# Editing a minibinder against a RelE/ParE family toxin

The target was a bacterial type II toxin-antitoxin system toxin of the RelE/ParE family.

Target sequence: MYKIKILSRAIDSITSIVDYIAKDNLFYANQVQDYIYKSIRLLEEYPFIGPELDKKYRSIVESKYKFKIVYRISGKTVFIVGIYREQKSWK

Starting binder: NNKIKFSDSEIESLAEKFSSLLKESEETGDKQLEGKVDNFMRTLMSSKDRKKLLEAMEKVDPKQAKIAKKMIERHDFFDKFKAERDGLKANQ

Predicted complex (target, then binder):
């Protein structure tokens, strides 16, 4: 299985998303965090499941809340580099 | 210092209370109970006694203990990377 590493920018984004939602709806915030978590853990077993964005990066879209999870693979490690809403430009 | 410690009797009482909260939250879907569960989880995750708590919950209600273990695993997963980020900042 591959190892997961979440880079500082990505962990900041996850934390900000979850904390922002939690101000109004803790149940919804927990659900969002759980679906992001499950999608990231899927990459431990299936690191190549996400389509290539370019030669370096891949992405998956979390199925329920539609967050885009951008990552790269180096050796036996998956590096989570960003979390974005599907409607936002990746660039 | 923000470490939280509990006596053995406090752990047994918390295990019963937390198991009841998880069960009621599952049965009702009440958002306010979800908030209480999350607050207890955050407090207990900062404690050295959380392993004793999980063991006590297993004796009270194995189904609810399994749910609590999954919640803790998720929080631990993200907390590891938050700590790595914070550790790098603290060393600068």
């Amino acid at each position: 299985m591959y190892k997961i590493k979440i880079l500082s920018r990505a962990i900041d984004s996850i934390t900000s998303i979850v904390d922002y939602i939690a101000k109004d709806n803790l149940f919804y915030a927990n659900q969002v965090q759980d679906y992001i978590y499950k999608s990231i853990r899927l990459l431990e077993e299936y690191p190549f499941i996400g389509p290539e964005l370019d030669k370096k990066y891949r992405s998956i879209v979390e199925s329920k809340y539609k967050f885009k999870i951008v990552y790269r693979i180096s050796g036996k490690t998956v590096f989570i580099v960003g979390i974005y809403r599907e409607q936002k430009s990746w660039k | 210092n923000n470490k939280i410690k509990f006596s053995d009797s406090e752990i047994e009482s918390l295990a019963e209370k937390f198991s009841s909260l998880l069960k009621e939250s599952e049965e009702t879907g009440d958002k306010q109970l979800e908030g209480k569960v999350d607050n207890f989880m955050r407090t207990l995750m900062s404690s050295k006694d959380r392993k004793k708590l999980l063991e006590a919950m297993e004796k009270v209600d194995p189904k609810q203990a399994k749910i609590a273990k999954k919640m803790i695993e998720r929080h631990d997963f993200f907390d590891k990377f938050k700590a790595e980020r914070d550790g790098l900042k603290a060393n600068q």

All structures and binding outcomes here were computed, not measured.

## 1. N39Y and H75N

Binder N39, on helix 2, had no steady contact, and H75, on helix 4, grazed target Q33. Predicted binding after N39Y and H75N was far better than that of the starting design, and this candidate became the reference for further edits.

Y39 packed on target L26, and N75 hydrogen-bonded to target Q33 as binder R74 lost its bond there. Binder Q32 gained hydrogen bonds to target N25 and the L26 backbone, and binder R42 formed a salt bridge with target D19. Helix 2 may have seated better, though neither edit could be credited alone.

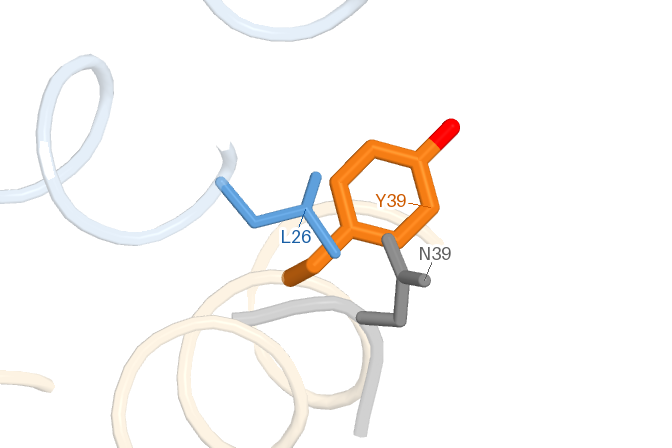
N39Y beside target L26, with the old binder laid onto the new pose, the old side chain gray, the new one orange and target residues blue. Dashes in these pictures mark polar contacts in a single prediction; a bond that most other predictions lack is treated as absent in the text.

## 2. R74H and R85H

On helix 4, binder R74 hydrogen-bonded to target N30, packed on Q33, D34 and Y37, and salt-bridged D34. Binder R85 packed on target S8 and I11 and salt-bridged D12. With both changed to histidine, the modelled interface was much less stable, and the reference stayed.

H74 hydrogen-bonded to target N30, Q33 and D34, and H85 to S8, but both salt bridges vanished. Shorter, mostly neutral histidine probably could not replace arginine opposite these aspartates.

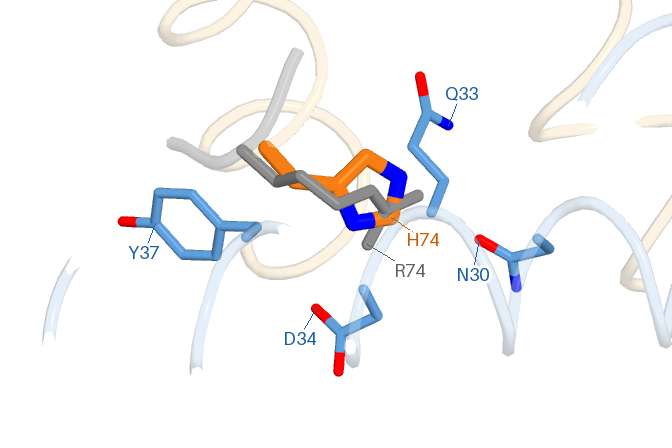
R74H with target N30, Q33, D34 and Y37.

## 3. K31V and R85G

Binder K31, on helix 2, packed on target F27, while R85 met target S8, I11 and D12. Incorporating K31V and R85G reduced predicted affinity, so neither was kept.

V31 still packed on F27, but G85 only brushed S8. The lost salt bridge and packing, along with glycine's poor helix propensity, likely outweighed a new contact between binder L88 and target L7.

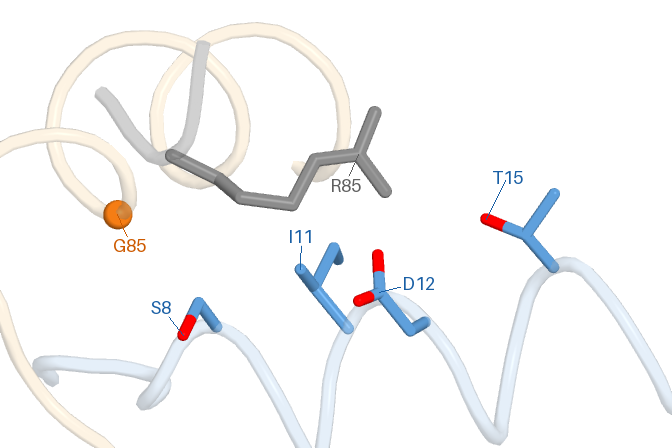
R85G with target S8, I11, D12 and T15.

## 4. D38R and F81L

Binder D38, on helix 2, packed on target N30. Binder F81, on helix 4, covered target strand residues I4, K5 and I6 and nearby I11. The D38R/F81L variant had far lower predicted affinity than the reference and was dropped.

R38 added a hydrogen bond to target Q33 and a salt bridge with D34, but L81 reached only I4. Leucine was perhaps too small for this hydrophobic patch, and R38 may have competed with binder R74.

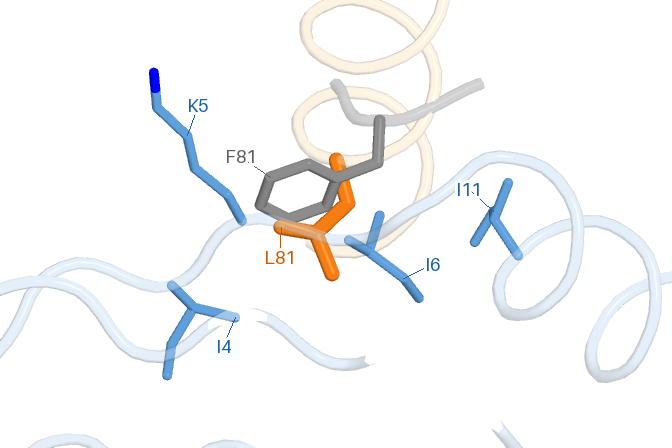
F81L with target I4, K5, I6 and I11.

## 5. R42H and R74H

Binder R42 and R74 formed salt bridges with target D19 and D34, respectively. Judged against the reference, R42H with R74H greatly diminished predicted binding and was set aside.

The candidate had no reliable pose from which to read contacts. Removing a positive charge from each binding helix was a plausible cause.

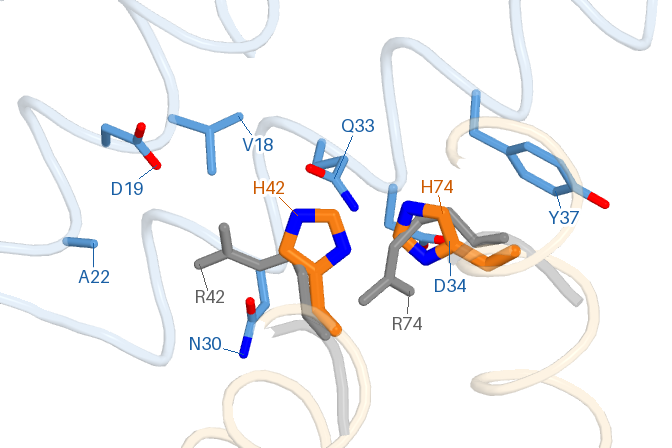
R74H and R42H with target V18, D19, A22, N30, Q33, D34 and Y37.

## 6. F77W and E84D

The next edits were F77W and E84D, both on helix 4. Binder F77 packed among target I4, I6, Y37, I40 and R41, and binder E84 skimmed target K5. Relative to the reference, predicted affinity was lowered, and the pair was discarded.

Both new residues kept the old partners, but binder F78 lost target I11. The bulkier tryptophan may have shifted the helix, although the contacts gave no firm explanation.

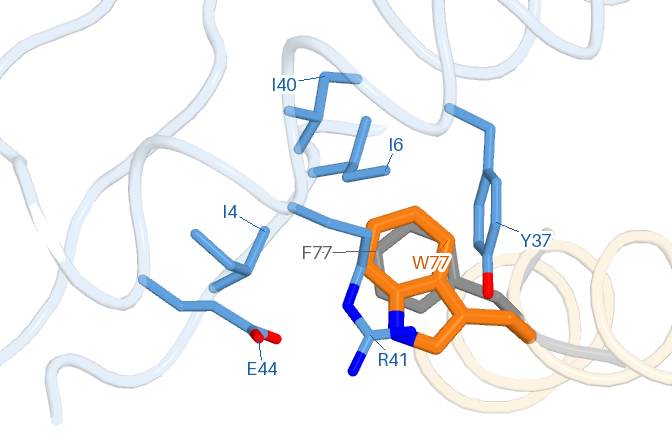
F77W with target I4, I6, Y37, I40, R41 and E44.

## 7. K31E and R42N

Binder K31 lay against target F27, and binder R42 paired with target D19. Predicted binding after K31E and R42N was far worse, leaving the reference in place.

E31 traded F27 packing for a hydrogen bond to target N25, and N42 had no steady partner. Binder Q32 lost its hydrogen bonds, and binder D38 its packing on target N30. Helix 2 seemed to have loosened broadly.

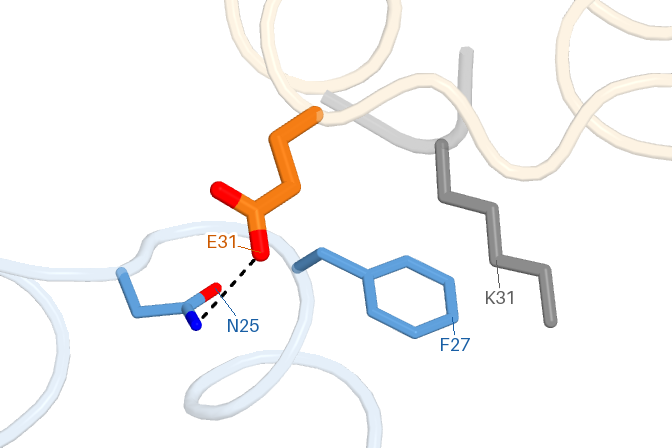
K31E with target N25 and F27.

## 8. M71L and R74F

Binder M71, on helix 4, had only marginal contact with target N30, whereas R74 engaged target N30, Q33, D34 and Y37. The interface after M71L and R74F was predicted to be much less stable, and the edits were not retained.

No dependable pose emerged. Phenylalanine could offer target D34 neither charge nor hydrogen bonds, making R74F the likelier cause.

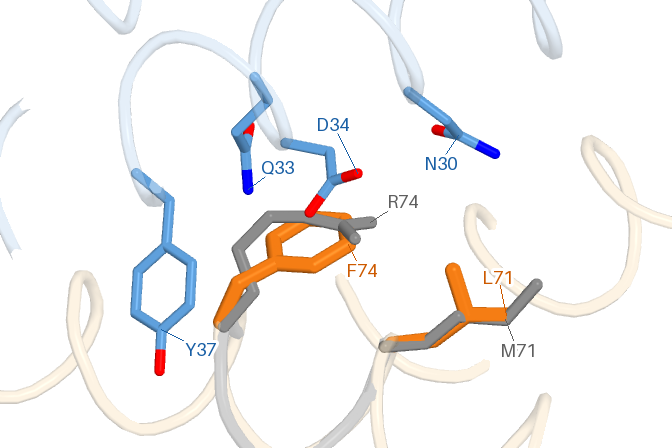
R74F and M71L with target N30, Q33, D34 and Y37.

## 9. F77W and F81R

Binder F77 and F81 shared target I4 and I6, with F81 also covering K5 and I11. Introducing F77W and F81R reduced computed affinity, and the reference stood.

W77 kept the old partners, but R81 packed only on target I6. Binder F78 again lost target I11, as in the earlier F77W candidate. A charged side chain probably suited these isoleucines poorly.

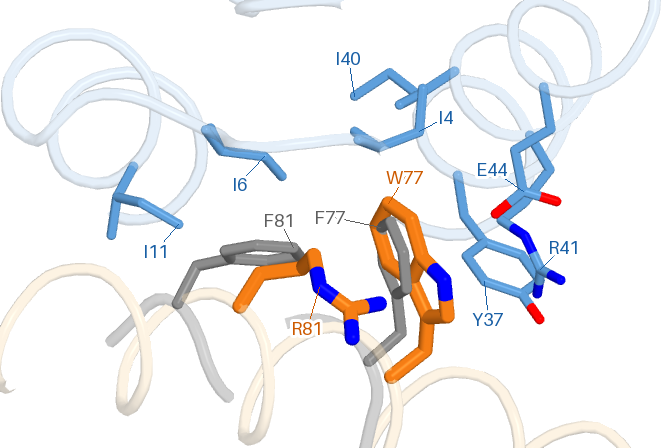
F77W and F81R with target I4, I6, I11, Y37, I40, R41 and E44.

## 10. R74L and F81Y

Binder R74 held the salt bridge to target D34, and binder F81 rested on target I4, K5, I6 and I11. The R74L/F81Y variant showed far lower predicted affinity and was not carried forward.

Its placement was uncertain. Leucine's lack of charge could account for the result, so the cost of tyrosine's added hydroxyl remained unknown.

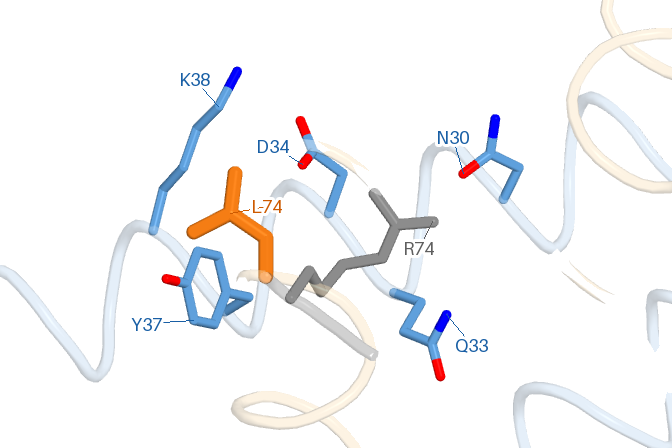
R74L with target N30, Q33, D34, Y37 and K38, the variant laid onto the earlier design's pose.

## 11. G35Y and F78L

Binder G35, on helix 2, lightly touched target L26 and F27. Binder F78, on helix 4, packed on target I6, I11, I14, Q33 and Y37. Compared with the reference, G35Y with F78L sharply diminished modelled binding and was dropped.

Y35 packed on target F27 and hydrogen-bonded to Q31 and, through its backbone, N30. However, binder Q32 lost target N25, binder D38 lost N30, and L78 retained only Q33. Lost hydrophobic packing and crowding at helix 2 may both have contributed.

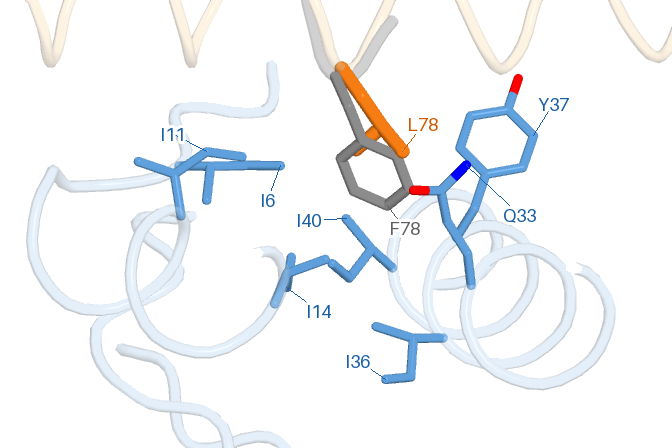
F78L with target I6, I11, I14, Q33, I36, Y37 and I40.

## 12. R74P and A90S

This candidate carried R74P and A90S. Binder R74 lay along target N30, Q33, D34 and Y37, while A90, near the end of helix 4, had no steady partner. Predicted affinity was greatly lowered, so the reference held.

P74 packed only on target Y37, and S90 found no partner. Helix 2 appeared to shift, with binder R42 reaching target D34 while binder K31 and Q32 lost their contacts. Proline removed the charge and probably distorted helix 4.

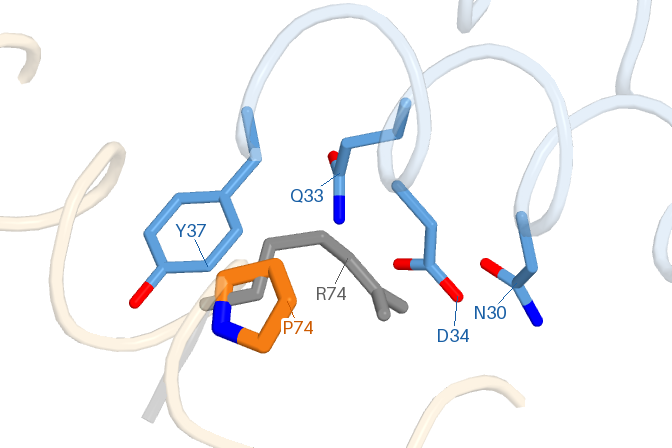
R74P with target N30, Q33, D34 and Y37.

## 13. G35Q and E73I

Binder G35 sat close to target L26 and F27, and binder E73, on helix 4, brushed target Y37. Binding after G35Q and E73I was predicted to be far worse, and both were discarded.

I73 stayed peripheral. Q35 packed on target F27 and N30 and hydrogen-bonded to N30, but binder Q32 and D38 lost contacts, much as with G35Y. Glycine may have let helix 2 approach closely, though E73I could have shared the blame.

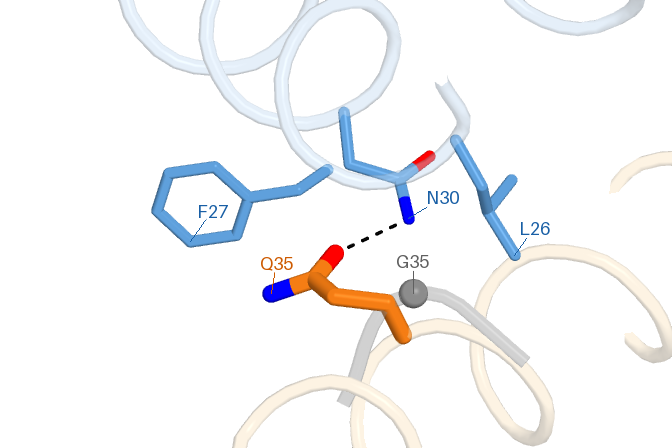
G35Q with target L26, F27 and N30.

## 14. E73L and F81R

Binder E73 only skimmed target Y37, while F81 covered target I4, K5, I6 and I11. With E73L and F81R, the computed interface was much less stable, and the reference remained.

No trustworthy pose was obtained. Arginine on the hydrophobic patch was a likely liability, but the drop exceeded that of the earlier F81R candidate, so E73L may also have mattered.

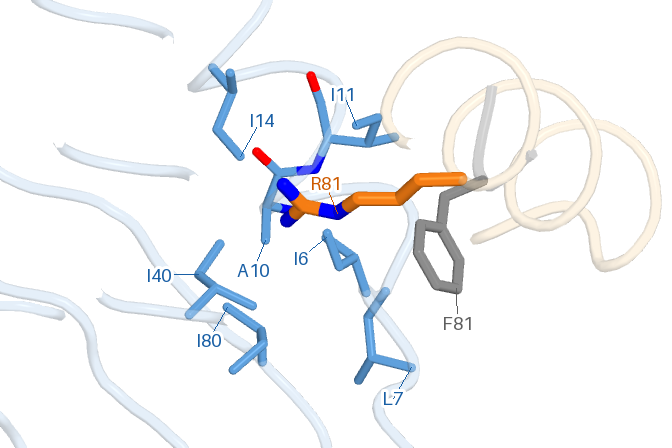
F81R with target I6, L7, A10, I11, I14, I40 and I80, the variant laid onto the earlier design's pose.

## 15. L44K and N75H

Binder L44, on helix 2, had no steady target contact, and binder N75 hydrogen-bonded to target Q33. Incorporating L44K and the reversion N75H boosted predicted affinity, and this candidate became the reference.

K44 had no steady partner either. H75 only grazed Q33, and binder R74 regained its hydrogen bond there, suggesting that N75 had competed for it. The contacts revealed no role for K44, and the edits' effects could not be separated.

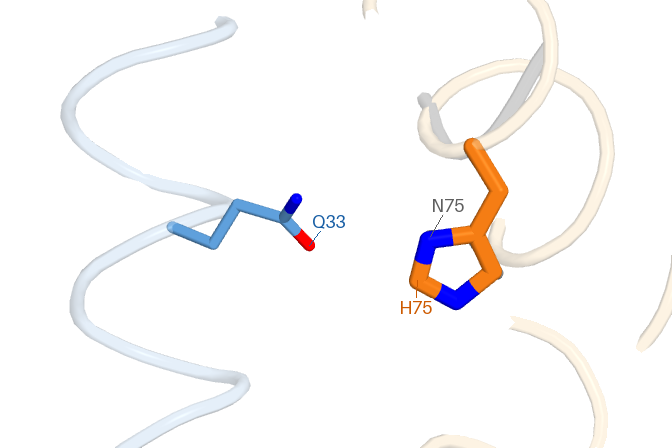
N75H beside target Q33.

## 16. F78M and F81R

Binder F78 spanned target I6, I11, I14, Q33 and Y37, next to binder F81 on target I4, K5, I6 and I11. The F78M/F81R variant had lower predicted affinity than the new reference and was not kept.

M78 retained target I6 and I14, and R81 retained I4 and I6, but neither reached I11. Binder F77 also lost I6. Flexible chains apparently covered this surface less well than aromatic rings.

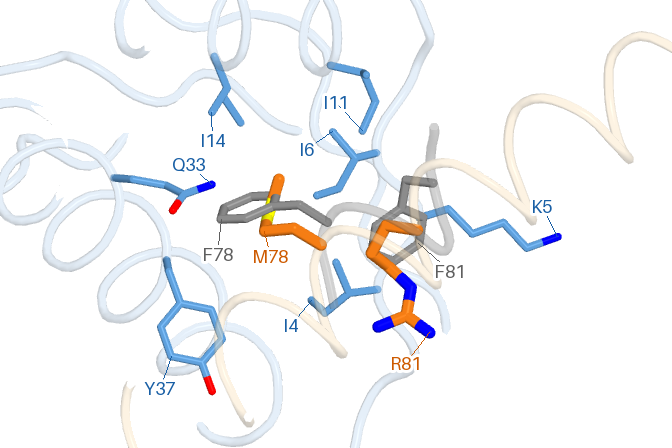
F78M and F81R with target I4, K5, I6, I11, I14, Q33 and Y37.

## 17. K36S and Y39D

On helix 2, binder K36 grazed target L26, and binder Y39 packed on target A22 and L26. Judged against the reference, K36S with Y39D left predicted binding about the same, and the reference was retained.

S36 still grazed L26, D39 packed on it without reaching A22, and binder K82 gained target T15. An aromatic ring at position 39 therefore seemed dispensable in this setting.

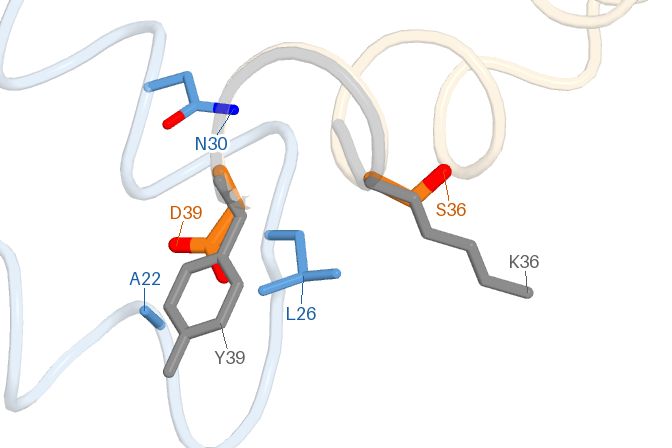
Y39D and K36S with target A22, L26 and N30.

## 18. R42Y and R74E

The edits were R42Y and R74E. Binder R42 salt-bridged target D19, while binder R74 salt-bridged target D34, hydrogen-bonded to Q33 and packed on Y37. Predicted affinity fell steeply, and the pair was dropped.

The binder could not be placed with confidence. Both positive charges were gone, and glutamate would probably have repelled target D34.

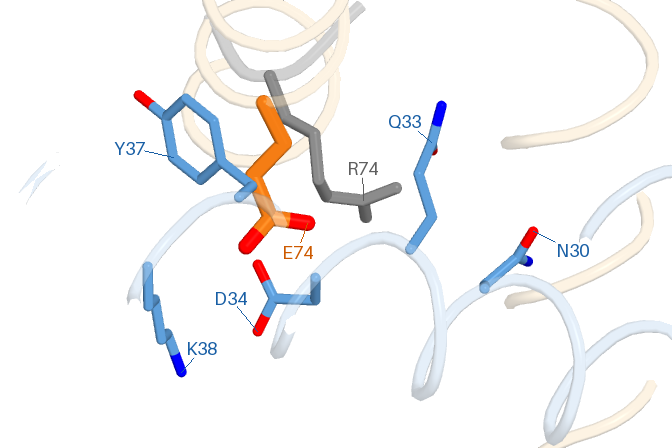
R74E with target N30, Q33, D34, Y37 and K38, the variant laid onto the earlier design's pose.

## 19. E34Q and L88D

Binder E34, on helix 2, lightly touched target F27 and N30, and binder L88, on helix 4, had no steady partner. Predicted binding after E34Q and L88D was on par with the reference, which stayed.

Q34 kept the same faint contacts, and D88 made no lasting ones. Both positions were probably too peripheral for these charge changes to matter.

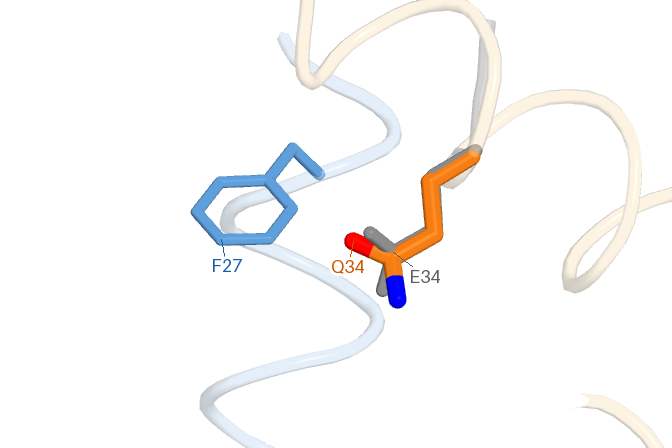
E34Q beside target F27.

## The final design

The best design was candidate 15, which differed from the start by N39Y and L44K. Its modelled interface was confident, and its predicted binding was far better than the start's.

Final binder: NNKIKFSDSEIESLAEKFSSLLKESEETGDKQLEGKVDYFMRTKMSSKDRKKLLEAMEKVDPKQAKIAKKMIERHDFFDKFKAERDGLKANQ

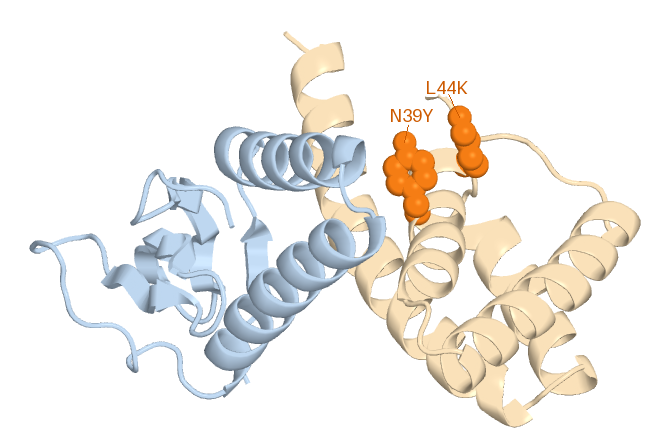
The whole final complex, with the target pale blue, the binder pale orange and side chains that differ from the start as orange spheres.

## What the predictions favored

Because edits came in pairs, these preferences were inferred. On binder helix 4, the predictions favored phenylalanine at 77, 78 and 81, covering target I4, I6, I11, I14, Y37 and I40. Arginine suited both flanks, with binder R74 at target Q33 and D34 and binder R85 at target D12. Every candidate that replaced R74 fared far worse.

On helix 2, they favored R42 opposite target D19, K31 against target F27, room for Q32 to hydrogen-bond to target N25 and L26, and glycine at 35. Binder Y39 packed on target A22 and L26 but appeared replaceable, as did binder E34, K36 and L88.

The changes to avoid were removing the arginines facing target aspartates, swapping the phenylalanines for smaller, bulkier or charged residues, enlarging position 35, and putting proline or glycine into helix 4. New polar contacts did not make up for lost salt bridges or aromatic packing in these models.